Q: The target is a DUF2771 domain-containing protein from Geodermatophilaceae: MSAVALLALLAGCGEDEPDAPPSVQVTVGPQDVEVQPTQYCLGGDGERYSITPPIIEVSPDSPITLTVPETVAEQGWGVQVFDDQLVEVIGEVDVESGETSFDVNSSDVVPAAFYLVVVEDKGTDCGEFSGAWPVGFIRAG

The starting binder is a nanobody: DVQLQASGGGSVQAGGSLRLSCVASQNVYDFYIIGWYRQVPGSQRERVALILGGVPMYAGSVEGRFTISRDNAKNSIYLQMNNLKPEDSAVYYCRAIGRGDYWGQGTQVTVSS

This is the structural model for those sequences.
Amino acid sequence: MSAVALLALLAGCGEDEPDAPPSVQVTVGPQDVEVQPTQYCLGGDGERYSITPPIIEVSPDSPITLTVPETVAEQGWGVQVFDDQLVEVIGEVDVESGETSFDVNSSDVVPAAFYLVVVEDKGTDCGEFSGAWPVGFIRAG
Amino acid sequence: DVQLQASGGGSVQAGGSLRLSCVASQNVYDFYIIGWYRQVPGSQRERVALILGGVPMYAGSVEGRFTISRDNAKNSIYLQMNNLKPEDSAVYYCRAIGRGDYWGQGTQVTVSS
Repeated sequence: MSAVALLALLAGCGEDEPDAPPSVQVTVGPQDVEVQPTQYCLGGDGERYSITPPIIEVSPDSPITLTVPETVAEQGWGVQVFDDQLVEVIGEVDVESGETSFDVNSSDVVPAAFYLVVVEDKGTDCGEFSGAWPVGFIRAG
Repeated sequence: DVQLQASGGGSVQAGGSLRLSCVASQNVYDFYIIGWYRQVPGSQRERVALILGGVPMYAGSVEGRFTISRDNAKNSIYLQMNNLKPEDSAVYYCRAIGRGDYWGQGTQVTVSS
């Protein structure tokens, strides 16, 4: 049992070895969705992923809480707001450096269907390449 | 500041093909959205094809006929347009989105019946 506990500590170190990009947490009322990035600078390598953004149904006048890992917060990040066709940039917010969360109220976005894209600031080991976490929303009636 | 130069437009008969090119002043790999949009005079710009991270997305009206691609070594994105229809006639714009949002000047595509 004690030797297995020591192996568990080594397994803990091994668990830190899987190089996976961080997720963004999206919270809307009882919903709590882990959003994977479509791209991320992982260890100096700009990686792109074949992930279709999730679509979340939200109530009118509900806060959408975007929570990022501390590493993303320290790098800096913002939120870009698009229509549901990714044509019009409706809004953009730079989140204060070090802040791990930001709220967007579902009533503050004019179209009933839209995207929020969490975007990491440039300046990582991948130059201008930045992590991005798009997520779609439908405001139900 | 990023500059985008679109080219490859022209006149073609229905059923024909064209290939649009867009050259960027910096690496197109850096942007989380790169793609092609089009506009007919008097209408809003519409999405044609874009790459979101690693996923190409197409307007339903062009799916199966158009193919978007990129060549990072040449800082370029392309739109291969096959089986063109008169309804595809428009000014085509390339666009790159990261922390900034950049548009090219556009290139005219005219498809005659």

Where do they meet?

A: The site spans target strands carrying Gln39, Arg48, Gln80, Phe82, Val117, Val119 and Ala132, and loops carrying Leu86, Val87, Glu128 and Phe129. All three binder CDRs take part, along with some framework residues. Numbering runs sequentially along each chain, not by an antibody scheme. All structures and binding outcomes here come from computation, and none has been measured.

Q: What does Y32M do in CDR1?

A: The modelled interface deteriorates sharply. Binder Tyr32 lies against target Gln39, Gln80, Phe82, Val117, Val119 and Ala132, and hydrogen-bonds to Gln80. Methionine keeps Phe82, Val117 and Ala132 but loses the rest. A flexible, nonpolar chain seems a poor substitute for a broad ring with a polar tip.

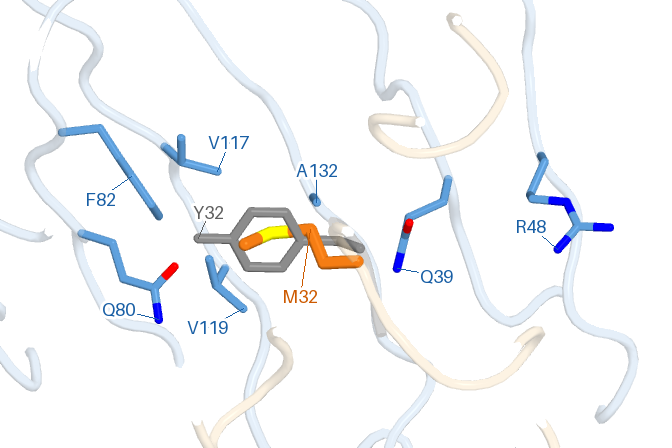
Y32M is shown with target Gln39, Gln80, Phe82, Val117, Val119 and Ala132, with the old side chain gray, the new one orange and the target's residues blue. In every panel, a dashed line is a polar contact in that particular model; the discussion ignores those that don't recur across predictions.

Q: And I97V, in CDR3?

A: Predicted binding is improved, making this the best design so far. Binder Ile97 rests against target Phe82, whereas the shorter valine only grazes Phe82 and Gln80. Less bulk may ease the fit, but the contacts do not explain the gain.

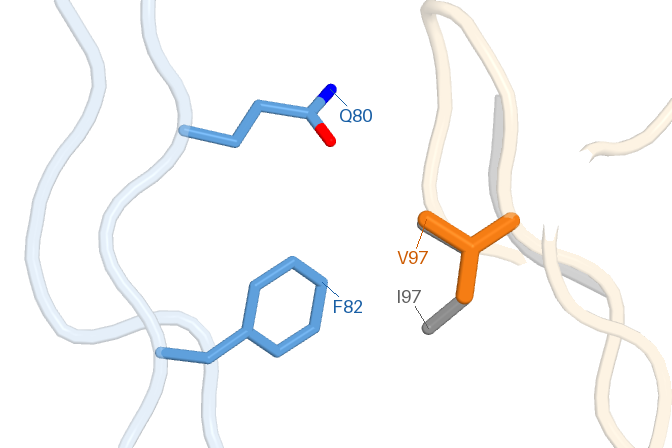
I97V is shown with target Gln80 and Phe82.

Q: With Val97 carried forward, how does Y32I fare?

A: It is expected to reduce affinity greatly. Isoleucine touches only target Val119 and Phe129, giving up the Gln80 hydrogen bond and most of tyrosine's contacts. Neighbouring binder residues gain and lose contacts too. Hydrophobicity alone is apparently not enough here.

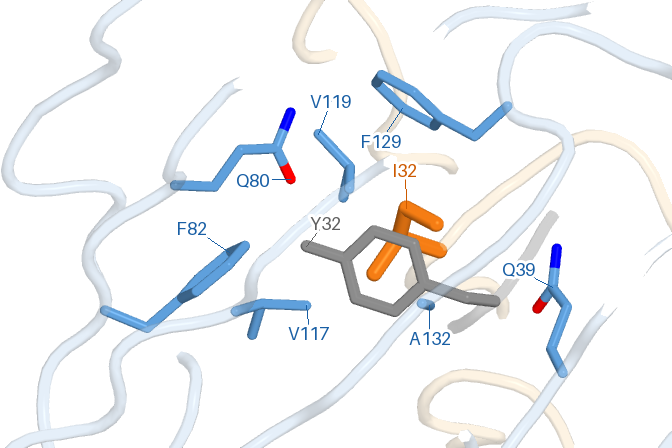
Y32I is shown with target Gln39, Gln80, Phe82, Val117, Val119, Phe129 and Ala132.

Q: What about Y29P, D30E and R95E together?

A: Predicted binding is much reduced. Binder Tyr29 touches target Gly46, Arg48 and Phe129 and forms a backbone hydrogen bond to Arg48, while proline, which has no backbone NH, makes no lasting contact. Binder Glu30 keeps target Phe129 but loses Glu128. Binder Arg95 hydrogen-bonds to the backbone of target Leu86 and Val87, which glutamate, lacking a side-chain donor, cannot do in the same way. Any of these losses could contribute.

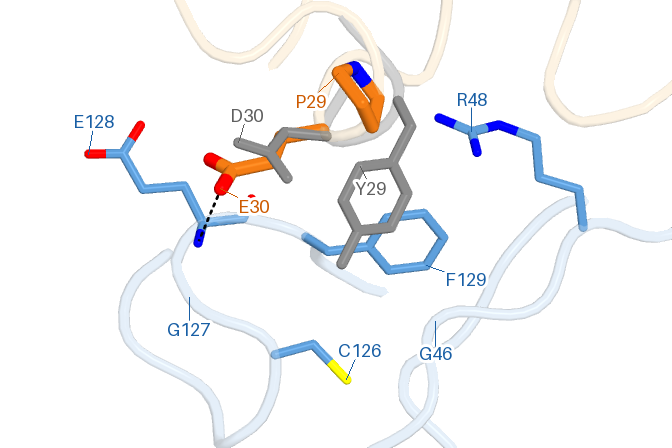
D30E and Y29P are shown with target Gly46, Arg48, Glu128 and Phe129.

Q: What happens with Y32K?

A: The modelled interface deteriorates severely. This variant cannot be placed reliably on the target, so there are no new contacts to compare with tyrosine's. Putting a charge among the target's valines and phenylalanine is plausibly costly.

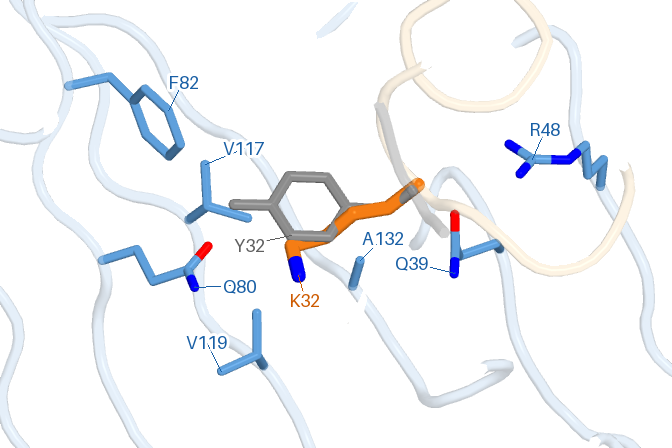
Y32K is shown with target Gln39, Gln80, Phe82, Val117, Val119 and Ala132.

Q: And G53Y, in CDR2?

A: Predicted binding is greatly reduced. Binder Gly53 only skims target Thr38, Gln39, Arg48 and Tyr49. With tyrosine there, the binder shifts, and the new ring meets target Gln39, Val117, Val119 and Ala132 and hydrogen-bonds to Gln80. Binder Tyr32 loses its own Gln39 contact and Gln80 bond. The tyrosines appear to compete for one patch, so the new contacts come at the expense of existing ones.

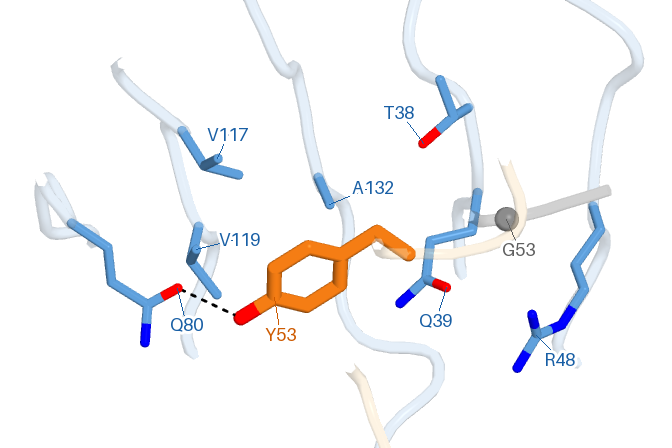
G53Y is shown with target Thr38, Gln39, Gln80, Val117, Val119 and Ala132.

Q: How does the variant with D30Y, I33V and G54D do?

A: It is expected to reduce affinity. Binder Tyr30 retains aspartate's contacts with target Glu128 and Phe129 and adds a backbone hydrogen bond to Gln39. Binder Val33 loses isoleucine's hold on target Phe82 and Leu86. Binder Asp54 touches target Arg48 but lacks the main-chain hydrogen bond that glycine makes with Tyr49. This variant alone cannot separate those effects.

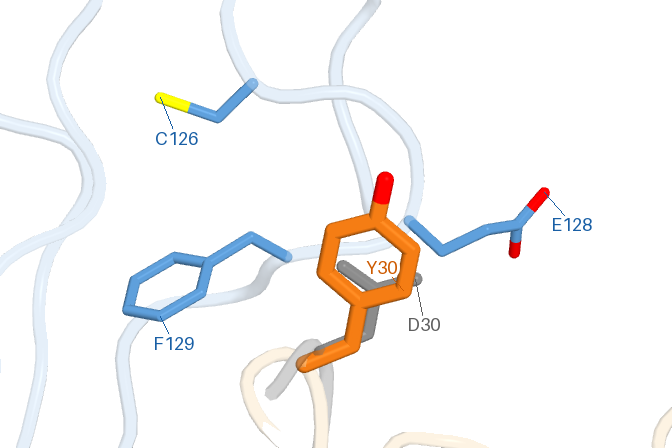
D30Y is shown with target Cys126, Glu128 and Phe129.

Q: What does I33V do by itself?

A: The modelled interface deteriorates markedly. Valine again makes no stable contact where isoleucine reaches target Phe82 and Leu86, so it is probably too short. This edit could account for the previous variant's decline, and the other edits there may even have softened it. The same trimming that helps at binder position 97 hurts at 33.

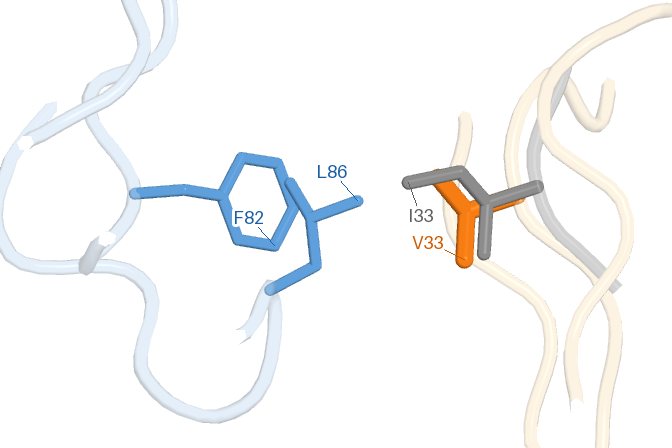
I33V is shown with target Phe82 and Leu86.

Q: What about Y32W?

A: Predicted binding is strongly reduced. Tryptophan keeps the hydrogen bond to target Gln80 and still touches Gln39, Val119 and Ala132, but loses Phe82 and Val117. An aromatic ring and a donor therefore seem insufficient without tyrosine's particular shape.

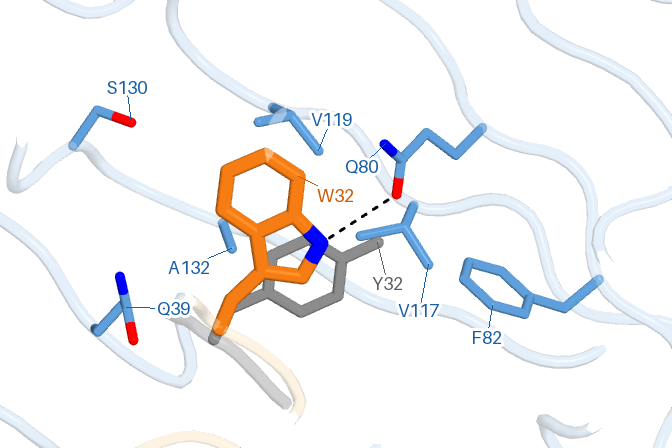
Y32W is shown with target Gln39, Gln80, Phe82, Val117, Val119 and Ala132.

Q: And Y32M, now that the binder carries Val97?

A: It is again expected to reduce affinity greatly. This time no trustworthy bound arrangement emerges, so methionine's contacts cannot be read. Val97 evidently does not make up for losing the tyrosine.

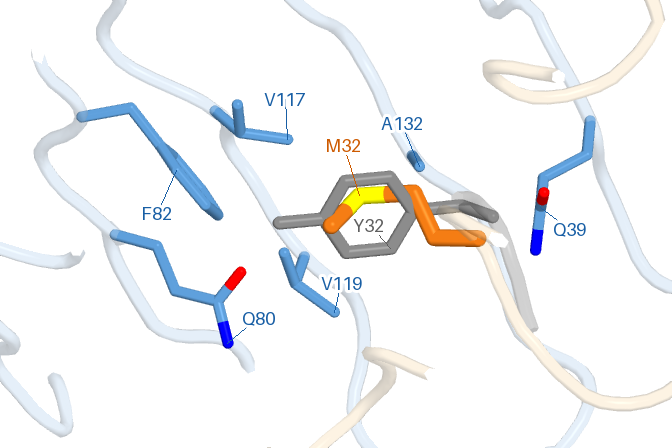
Y32M is shown with target Gln39, Gln80, Phe82, Val117, Val119 and Ala132.

Q: What does G98N do in CDR3?

A: The modelled interface improves, and this becomes the best design so far. Binder Asn98 keeps glycine's backbone hydrogen bond to target Gln80, and neighbouring binder Arg99 gains one to the same residue. Asparagine is less flexible than glycine and may steady the loop in a shape that suits both bonds.

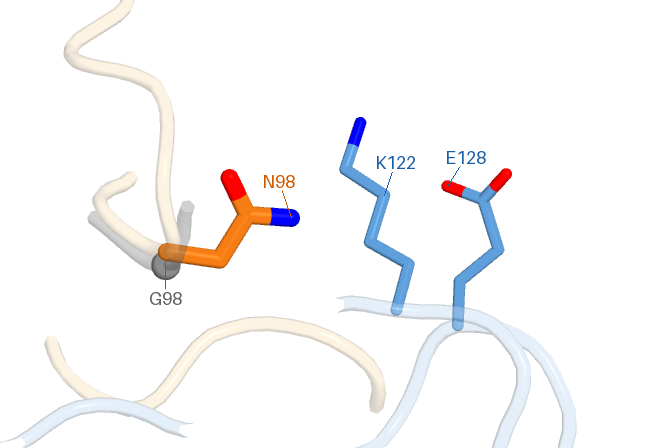
G98N is shown with target Lys122 and Glu128.

Q: On top of Val97 and Asn98, what do Y32K, V55A and G100S do?

A: Predicted binding is reduced by a wide margin. Binder Lys32 hydrogen-bonds to target Gln80 and touches Val117, Val119 and Ala132, but misses Gln39 and Phe82. Binder Ala55 contacts target Ser50 as valine does, and binder Ser100 loses glycine's faint contact with Gln80. Binder Arg99 also loses its bond to Gln80. Given its earlier result alone, Y32K is the likeliest cause.

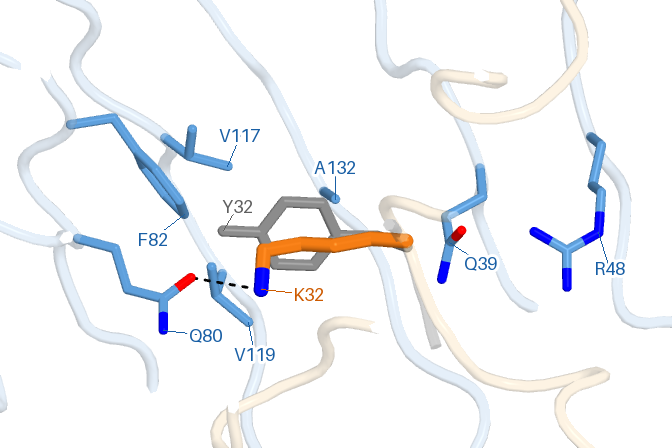
Y32K is shown with target Gln39, Gln80, Phe82, Val117, Val119 and Ala132.

Q: And Y32V?

A: The modelled interface deteriorates badly. Of tyrosine's partners, valine reaches only target Ala132, and binder Arg99 loses its backbone bond to target Gln80. A small side chain probably leaves much of the patch uncovered.

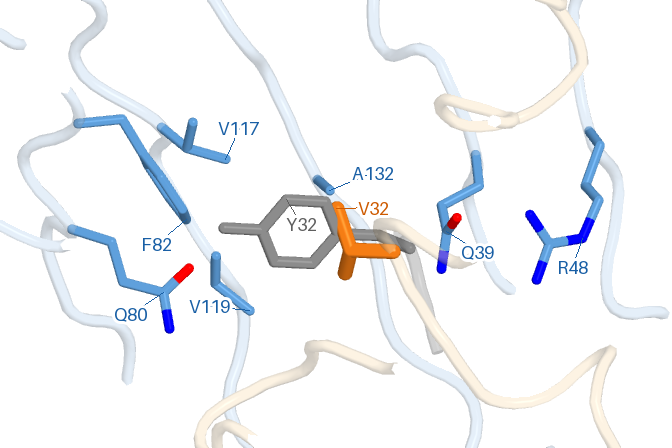
Y32V is shown with target Gln39, Gln80, Phe82, Val117, Val119 and Ala132.

Q: What comes of combining Y32I, V97F and N98G?

A: The combination is expected to reduce affinity substantially. Binder Ile32 touches only target Val119 and Ala132. Binder Phe97 sits against target Gln80, Phe82 and Val89, more contact than valine makes, but binder Gly98 loses the Gln80 bond. Binder Arg99 loses its Gln80 bond, its Val119 contact and its salt bridge to target Asp94. Since Y32I is damaging alone and N98G reverses a gain, phenylalanine's own effect is unknown.

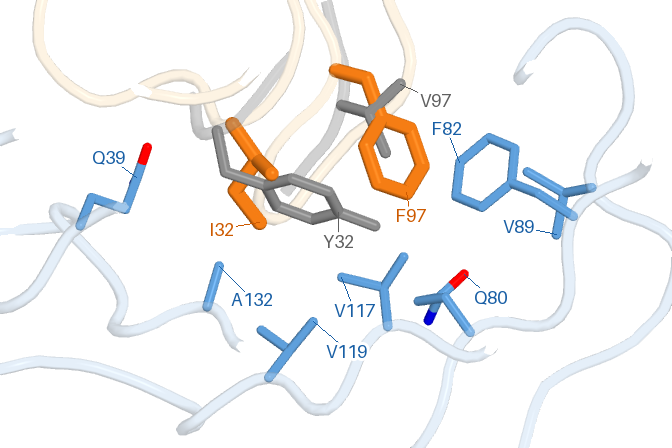
Y32I and V97F are shown with target Gln39, Gln80, Phe82, Val89, Val119 and Ala132.

Q: How about Y29E, I33L and V55L?

A: Predicted binding is improved, and this is now the best design so far. Binder Glu29 gives up tyrosine's contacts with target Gly46 and Phe129 but keeps the backbone hydrogen bond to Arg48. Its charge may suit that arginine, though no salt bridge appears. Binder Leu33 holds target Leu86 while losing Phe82, and binder Leu55 trades valine's firmer Ser50 contact for light contact from target Tyr49 to Pro53. Elsewhere, binder Gly54 gains a main-chain hydrogen bond with target Thr38, and binder Met57 meets Leu86. No single edit can be credited.

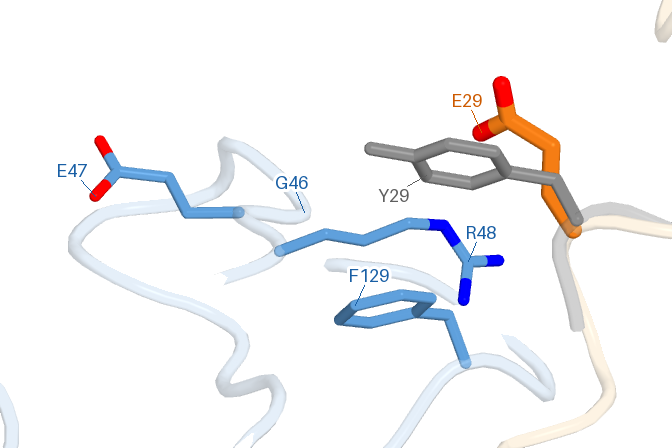
Y29E is shown with target Gly46, Glu47, Arg48 and Phe129.

Q: Which design is best overall?

A: That variant, which carries Y29E, I33L, V55L, I97V and G98N. Its predicted binding is greatly improved over the start, and its interface is modelled with confidence.

Its sequence is: DVQLQASGGGSVQAGGSLRLSCVASQNVEDFYLIGWYRQVPGSQRERVALILGGLPMYAGSVEGRFTISRDNAKNSIYLQMNNLKPEDSAVYYCRAVNRGDYWGQGTQVTVSS

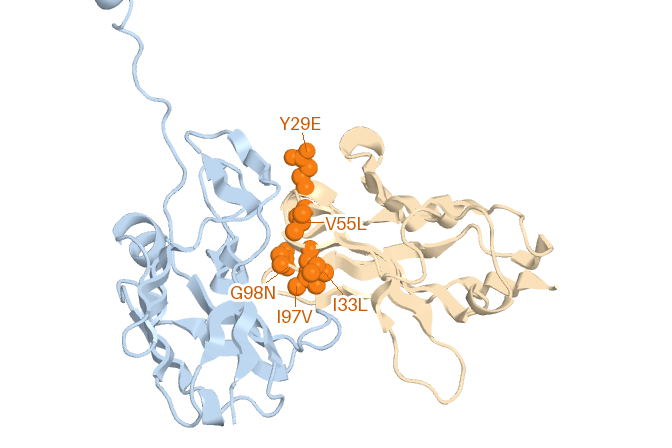
The whole final complex is shown with the target pale blue, the binder pale orange and the side chains that differ from the start as orange spheres.

Q: What does this target want from a binder?

A: Above all, the predictions favor tyrosine at binder position 32, covering the target's hydrophobic strand patch and hydrogen-bonding to Gln80. At binder 33 they favor a hydrophobic side chain long enough to reach target Leu86, either isoleucine or leucine. In CDR3 they favor a small valine at 97 and asparagine at 98, with the backbone of binder Asn98 and Arg99 bonding to target Gln80.

The best design also keeps binder Arg99 paired with target Asp94 and Asp121, binder Tyr37 and Arg95 bonded to the backbone of the target's Leu86 loop, and the backbone at binder 29 and 54 bonded to target strands. These roles are less certain, because no variant isolates them.

The predictions argue against replacing Tyr32, shortening position 33 to valine or putting a bulky ring in place of Gly53. Pro29, Glu95 and Asp54 deserve caution, as each loses hydrogen bonding, though they appear only in combinations.